Mutating a nanobody against PqqD

The target is the pyrroloquinoline quinone biosynthesis peptide chaperone PqqD, from Chloroflexota.

Target sequence: MTYAEEVPHRLAGLIWREVDDGTVIVSPTAGKIRVLNQIGSTIWELVDGTRSVTAIEAQLVATFKDVPRDRISQDLQAFLTDLTERGLVTWA

Starting nanobody, numbered sequentially: QVQLQESGGGLVQAGGSLRLSCAASGSISSSDPMGWYRQAPGKQREFVAISLRSITIYAGSVKGRFTISRDNAKNTVYLQMNSLEPEDTAVYYCNVNQDDEPYWGQGTQVTVSA

Predicted structure:
């Protein structure tokens, strides 16, 4: 299933902090921790409930010009799937 | 499977300090986040602090008053709690995340009297 026209957003109430090499996400009640690398951090910032998957991909392509578009698309899909399964991202 | 044992809780007057310790048994890496949550009566368990490699993160309500530290050689995490307030009264739970699974200690009671 493609998420191309759907709009992902960060689950409300998460605690997270940008650090030099990524983002650390802390569940406020469940004790779960997720660490994102620099690319994941960029995606995390864009997943604010205002952008479709297609719009996020376009922004990533514009930001990471030395990365092939096919790789960006694959990594974005894998990232969103992983975070959705972990309960960190939801869809509107 | 990791087992965690907290210690250092007790009764203290407002403005006082306590230091909690949590020793982990089993194989723990500096890349396995360790930290503290707390649960006051009638409330959900809430995040207090976490240590992951060189990164520390605090809940807003404790920032500036609490300090988390870690001794990887001893598989032990500490929580120095200063300027304690009655609102800090709770059972404090040690937590480690390993392979995306949280593991919990039994908890240690902290009571801050006015």
């Amino acid at each position: 299933m493609t998420y191309a026209e759907e709009v992902p957003h960060r689950l409300a109430g998460l605690i997270w902090r940008e650090v030099d090499d990524g983002t650390v996400i802390v569940s406020p009640t469940a004790g779960k921790i997720r660490v994102l690398n620099q690319i994941g951090s960029t995606i995390w910032e864009l997943v604010d409930g205002t952008r479709s998957v297609t719009a996020i991909e376009a922004q990533l392509v514009a930001t990471f010009k030395d990365v092939p578009r096919d790789r960006i698309s694959q990594d974005l899909q894998a990232f969103l799937t992983d975070l959705t399964e972990r309960g960190l991202v939801t869809w509107a | 499977q990791v087992q965690l044992q907290e210690s250092g809780g007790g009764l203290v007057q407002a403005g006082g300090s306590l230091r909690l310790s949590c020793a982990a048994s089993g194989s723990i890496s500096s890349s396995d986040p360790m930290g503290w949550y707390r649960q006051a009566p009638g409330k959900q368990r809430e995040f207090v602090a976490i240590s992951l490699r060189s990164i520390t993160i605090y809940a807003g309500s404790v920032k500036g008053r609490f300090t988390i530290s870690r001794d990887n050689a001893k598989n032990t995490v500490y929580l120095q709690m200063n300027s304690l307030e009655p609102e800090d009264t709770a059972v404090y739970y040690c937590n480690v995340n390993q392979d995306d699974e949280p593991y919990w200690g039994q908890g240690t009671q902290v009571t801050v009297s006015a």

All structures and binding effects here are computed predictions, not experimental measurements.

Design 1. The starting binder, our current lead, receives p.Ile50Thr+p.Leu52Gly+p.Asn97Leu+p.Asp100Val. In CDR2, Ile50 and Leu52 rest on target Ile33 and Val24, respectively. In CDR3, Asn97 hydrogen-bonds to the target backbone at Gly31 and Ile33, and Asp100 forms a salt bridge with target Arg86. Is this an improvement? Prediction: no, a large step backward. No reliable pose emerges, but leucine's side chain cannot reproduce asparagine's hydrogen bonds, which may contribute.

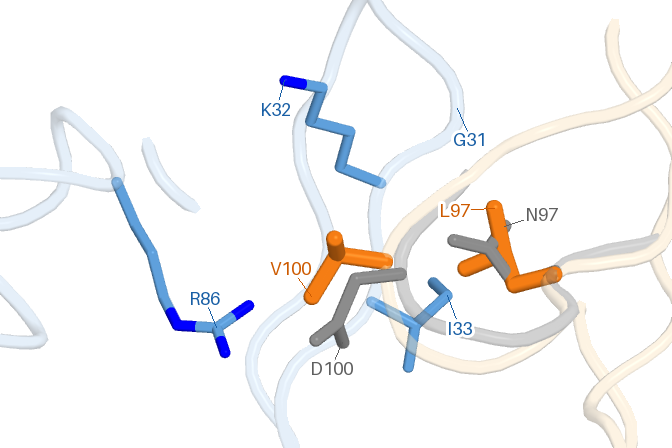
Binder p.Asn97Leu+p.Asp100Val overlaid on the earlier pose, with old side chains gray, new ones orange, and target Gly31, Lys32, Ile33 and Arg86 blue. Throughout, dashed lines are the polar contacts of just the one model drawn; only those that persist from model to model count as bonds in the text.

Design 2. With only p.Leu52Met+p.Asp100Ser, changing the residues that meet target Val24 and Arg86, would binding remain the same? Prediction: yes, about the same, so the lead stays. Met52 reaches target Val35 instead, while Ser100 only grazes Arg86. Either the salt bridge matters little here or methionine compensates.

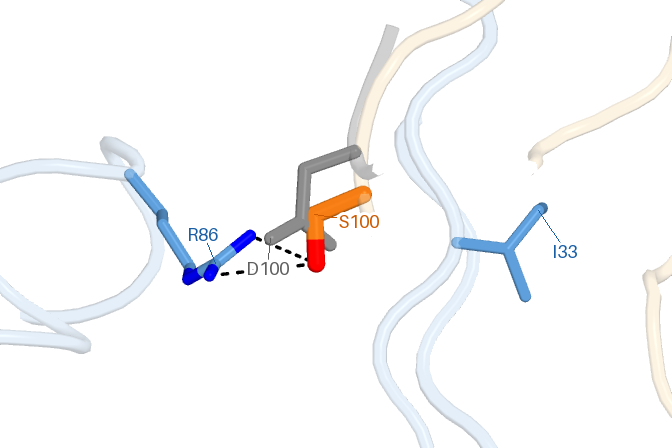
Binder p.Asp100Ser beside target Ile33 and Arg86.

Design 3. Consider p.Asp32Asn+p.Asn97Tyr+p.Gln98Arg+p.Pro102Glu. Binder Asn97 and Pro102 lie against the target's Gly31–Lys32 loop; binder Asp32 and Gln98 lack steady contacts. Does binding strengthen or weaken? Prediction: it weakens. The pose is uncertain, though tyrosine may be too bulky to replace asparagine against the backbone.

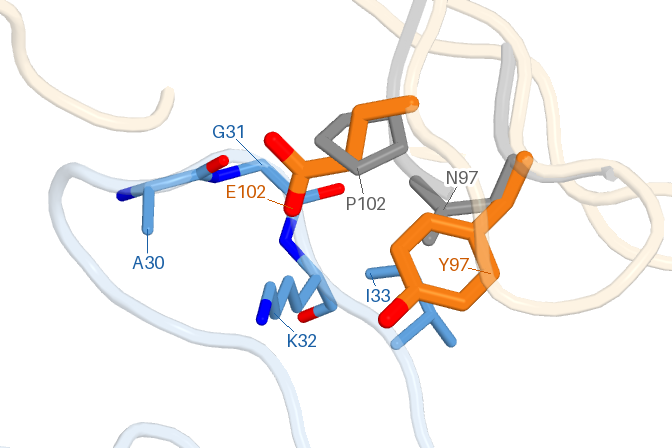
Binder p.Asn97Tyr+p.Pro102Glu overlaid on the earlier pose, near target Ala30 through Ile33.

Design 4. Next, p.Leu52Val+p.Asn97Tyr+p.Asp99Ser+p.Asp100Gly changes the residues meeting target Val24, Gly31 through Ile33, and Arg86, plus the noncontacting binder Asp99. Should we call it a downgrade? Prediction: yes, a large one. There is no dependable pose, but tyrosine at 97 is again a suspect, and glycine may loosen CDR3.

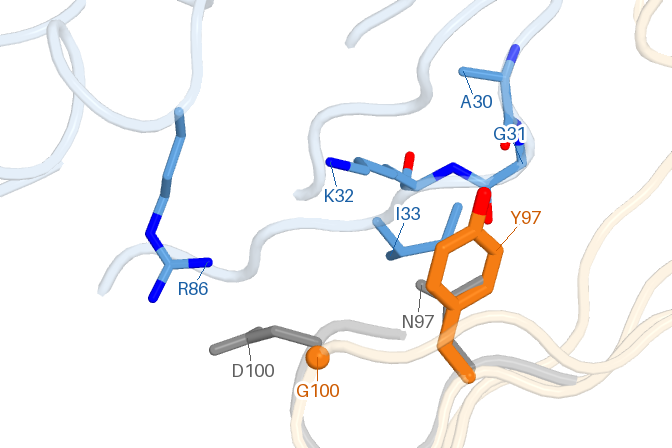
Binder p.Asn97Tyr+p.Asp100Gly overlaid on the earlier pose, near target Ala30 through Ile33 and Arg86.

Design 5. In p.Leu52Ile+p.Asp99Ser+p.Asp100Gly+p.Pro102Asp, the residues touching target Val24, Arg86 and Gly31–Lys32 change, along with binder Asp99. True or false: this strengthens binding. Prediction: false; binding gets weaker, and the pose is unresolved. Keeping binder Asn97 is not enough, perhaps because losing proline and gaining glycine makes CDR3 too flexible.

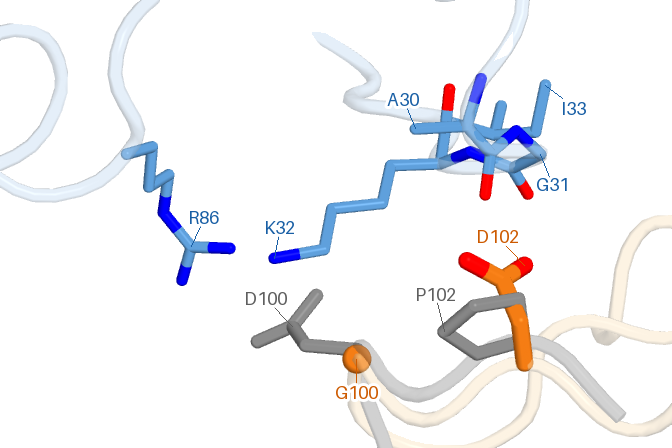
Binder p.Asp100Gly+p.Pro102Asp overlaid on the earlier pose, near target Ala30 through Ile33 and Arg86.

Design 6. Take p.Leu52Arg+p.Tyr58Phe+p.Asn95Asp+p.Asp100Phe. Binder Leu52 and Asp100 meet target Val24 and Arg86, Asn95 brushes target Gly31, and Tyr58 has no steady partner. Does this improve on the current lead? Prediction: no, it is a step backward. No trustworthy pose explains why, although charged arginine seems poorly suited to a valine surface.

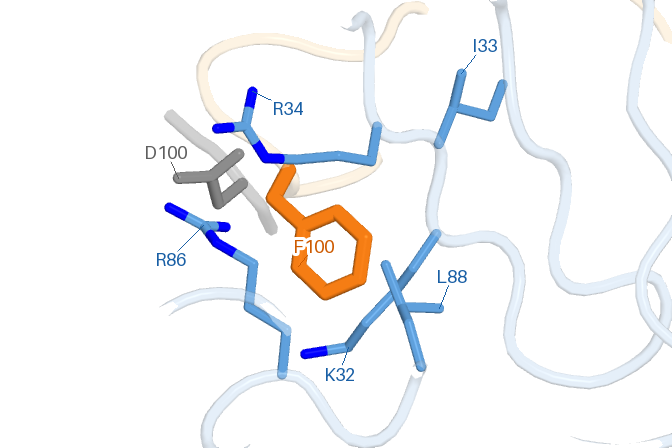
Binder p.Asp100Phe near target Lys32, Ile33, Arg34, Arg86 and Leu88.

Design 7. Now try p.Leu52Ile+p.Ile55Leu+p.Tyr58His+p.Asn97Leu. Binder Leu52 and Ile55 touch target Val24 and Val19, Asn97 bonds to the target backbone, and Tyr58 is free. Would binding stay the same? Prediction: no, it would fall sharply, without a settled pose. The swaps at 52 and 55 preserve hydrophobicity, so suspicion falls mainly on the nonpolar Leu97.

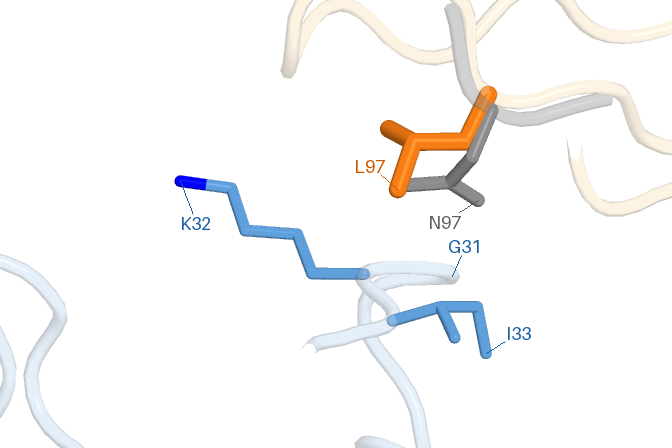
Binder p.Asn97Leu overlaid on the earlier pose, near target Gly31, Lys32 and Ile33.

Design 8. With p.Leu52Ile+p.Ser54Asp+p.Asn97Phe+p.Asp100Gly, the binder changes its partners for target Val24, Gly31 through Ile33, and Arg86, plus its noncontacting Ser54. Is binding stronger or weaker? Prediction: much weaker. The placement is unreliable, but phenylalanine, like leucine, would offer the target backbone no side-chain hydrogen bond.

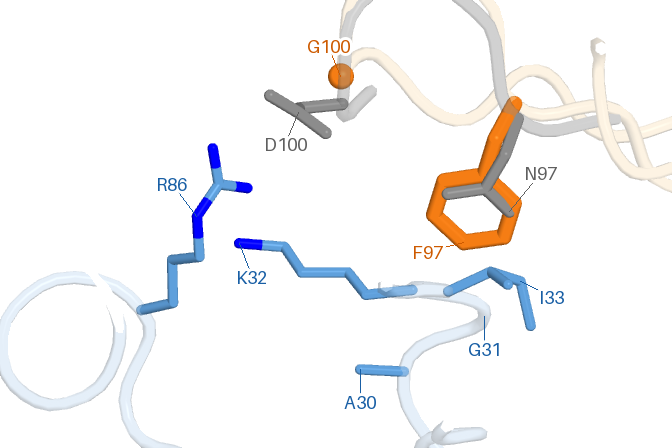
Binder p.Asn97Phe+p.Asp100Gly overlaid on the earlier pose, near target Ala30 through Ile33 and Arg86.

Design 9. In p.Ile50His+p.Tyr58Ser+p.Asn97Phe+p.Pro102Leu, three replaced residues touch the target's Gly31–Ile33 stretch, while binder Tyr58 does not. Is this a downgrade? Prediction: yes, a severe one. No convincing pose appears; three larger side chains may crowd this stretch.

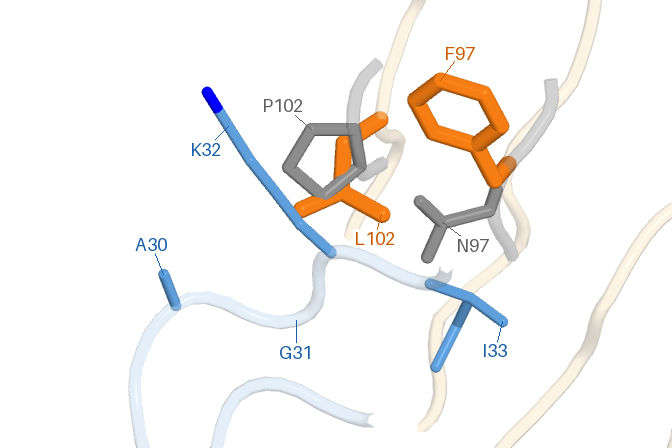
Binder p.Asn97Phe+p.Pro102Leu overlaid on the earlier pose, near target Ala30 through Ile33.

Design 10. The pair p.Leu52Tyr+p.Asn97Gln replaces the leucine on target Val24 and the asparagine bonded to target Gly31 and Ile33. True or false: binding strengthens. Prediction: true, it improves greatly, and this becomes the current lead. Tyr52 spans target Val24, Ile33 and Val35. Gln97 retains the Ile33 backbone bond and contact with Lys32, while binder Asn95 now bonds to Gly31. Binder Ile57 gains target Val26, and Phe47 loses its packing against target Pro28. Broader hydrophobic coverage with a preserved amide plausibly explains the gain, though neither mutation is tested alone.

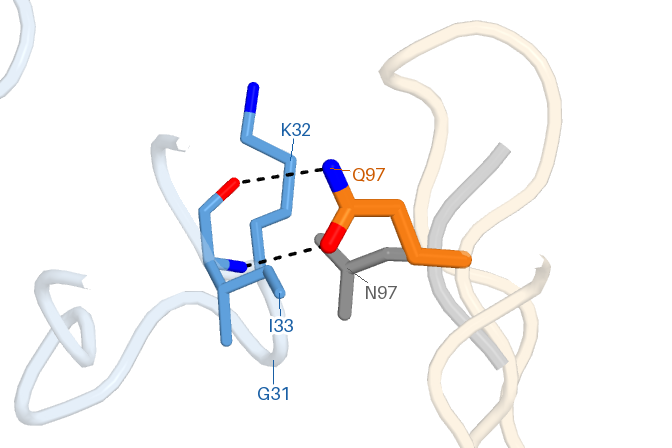
Binder p.Asn97Gln beside target Gly31, Lys32 and Ile33.

Design 11. To that lead, add p.Ile50Thr+p.Ile55Leu+p.Gln98Lys+p.Pro102Ala. Binder Ile50 touches target Ile33, Ile55 touches Val19, Pro102 touches Gly31–Lys32, and Gln98 has no steady contact. Is this an improvement? Prediction: yes, and all four mutations carry forward. Leu55 shifts to target Val24, Ala102 keeps proline's contacts, Thr50 only skims target Val26 and Ile33, and Lys98 stays free. Binder Asp100 loses a salt bridge to target Lys32. These contacts do not clearly explain the gain.

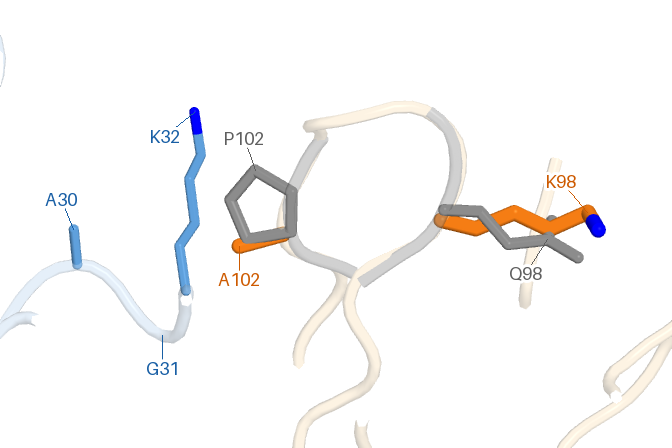
Binder p.Gln98Lys+p.Pro102Ala near target Ala30, Gly31 and Lys32.

Design 12. Consider p.Pro33Phe+p.Tyr52Asn+p.Asn95Asp+p.Glu101Asp. Binder Pro33, in CDR1, and Tyr52 share target Ile33; Asn95 bonds to target Gly31, and Glu101 brushes target Lys32. Would binding be unchanged? Prediction: no, it would drop steeply. The pose is undetermined, but small, polar Asn52 probably cannot cover the hydrophobic patch as tyrosine does.

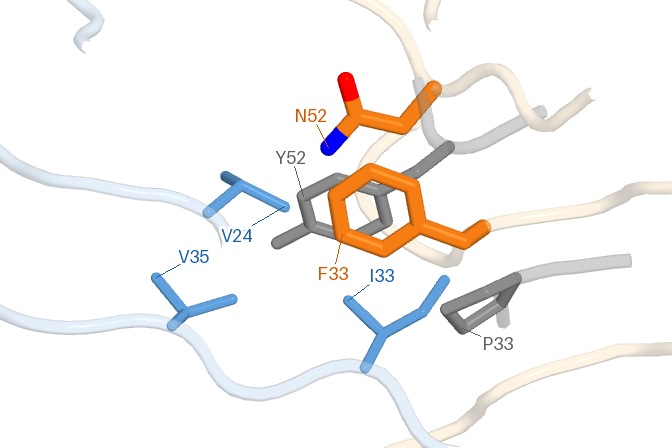
Binder p.Pro33Phe+p.Tyr52Asn near target Val24, Ile33 and Val35.

Design 13. In p.Asp100Gln+p.Ala102Tyr, the aspartate being replaced pairs with target Arg86 and makes a backbone hydrogen bond with target Lys32; the alanine sits against Gly31–Lys32. Does binding strengthen or weaken? Prediction: it weakens greatly, leaving no credible pose. Since design 2 tolerates losing the charge at 100, crowding by Tyr102 seems the likelier cause.

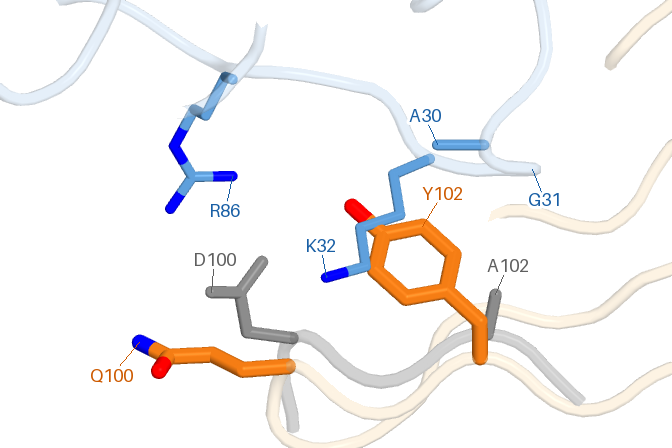
Binder p.Asp100Gln+p.Ala102Tyr overlaid on the earlier pose, near target Ala30 through Lys32 and Arg86.

Design 14. Next, p.Tyr52His+p.Leu55Phe+p.Asn95Ala+p.Glu101Asp changes the residues covering the target's Val24 patch, bonding to Gly31 and brushing Lys32. Should this count as a downgrade? Prediction: yes, a large one. His52 retains only target Ile33, Ala95 loses the Gly31 bond, and Asp101 still hardly touches Lys32. Those losses apparently outweigh Phe55 reaching both target Val19 and Val24, a new backbone bond from binder Thr56 to target Arg17, and Asp100 regaining its Lys32 salt bridge.

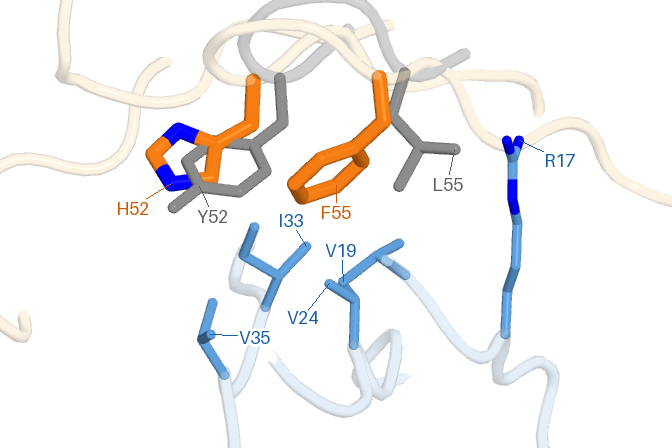
Binder p.Tyr52His+p.Leu55Phe beside target Arg17, Val19, Val24, Ile33 and Val35.

Design 15. With p.Leu55Arg+p.Tyr58Glu, we replace the leucine on target Val24 and a tyrosine that lightly touches target Ile15 and Arg17. True or false: binding strengthens. Prediction: false; it gets far weaker. Arg55 leaves Val24 for target Val19 and Arg17, where like charges may repel, and Glu58 finds no partner. Binder Thr50 and Gln97 gain packing on target Ile33, but Tyr52 loses it. Hydrogen bonds from binder Tyr37 and Asp100 to the target loop also disappear, suggesting wider disruption.

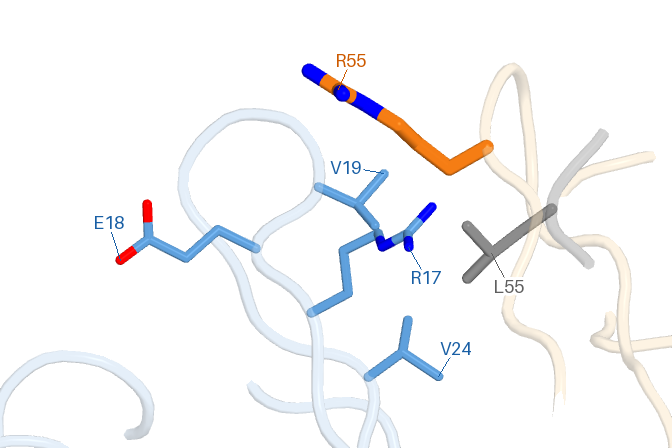
Binder p.Leu55Arg beside target Arg17, Glu18, Val19 and Val24.

Design 16. In p.Tyr52Ile+p.Ile57Asp, the outgoing tyrosine covers target Val24, Ile33 and Val35, and the outgoing isoleucine lies on target Arg17 and Val26. Is this an improvement? Prediction: no, a major step backward, with no secure pose. Ile52 probably lacks tyrosine's reach, and Asp57 would put charge against Val26, whatever attraction Arg17 offers.

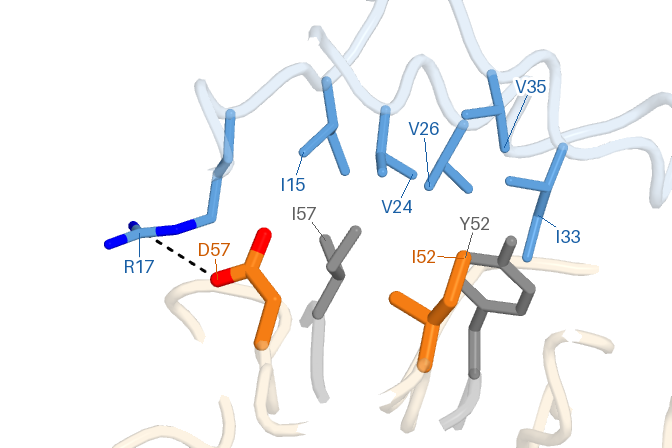
Binder p.Tyr52Ile+p.Ile57Asp near target Ile15, Arg17, Val24, Val26, Ile33 and Val35.

The best overall is design 11, carrying p.Ile50Thr+p.Leu52Tyr+p.Ile55Leu+p.Asn97Gln+p.Gln98Lys+p.Pro102Ala. It is predicted to bind far better than the start, with moderate confidence in its interface.

Final sequence: QVQLQESGGGLVQAGGSLRLSCAASGSISSSDPMGWYRQAPGKQREFVATSYRSLTIYAGSVKGRFTISRDNAKNTVYLQMNSLEPEDTAVYYCNVQKDDEAYWGQGTQVTVSA

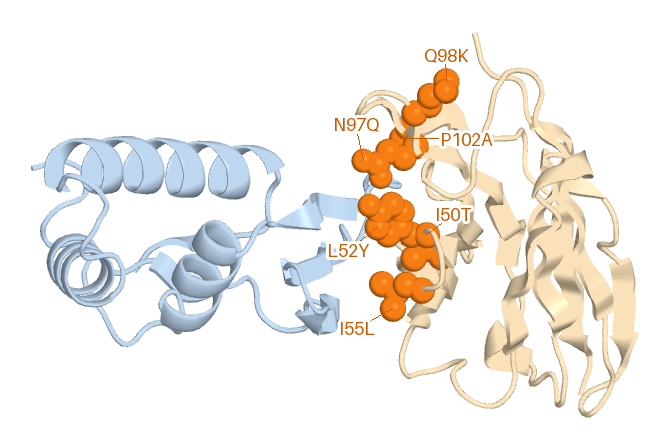
The whole final complex, with the target pale blue, the binder pale orange and the mutated side chains as orange spheres.

What does this target want? On its hydrophobic strands, the predictions favor a broad aromatic at binder position 52, covering target Val24, Ile33 and Val35, with aliphatic neighbors at 55 and 57. Along the target's Gly31–Ile33 backbone, they favor amides at binder 95 and 97 and a compact residue at 102. Binder Asp100 pairs with target Arg86, though that charge may be dispensable. Framework Tyr37, Phe47 and Trp104 also hold the target's Ser27–Gly31 loop, but are never varied.

The predictions disfavor leucine or aromatics at binder 97, bulk at 102, and charge at 52, 55 or 57. Because every design combines mutations, these preferences remain inferences.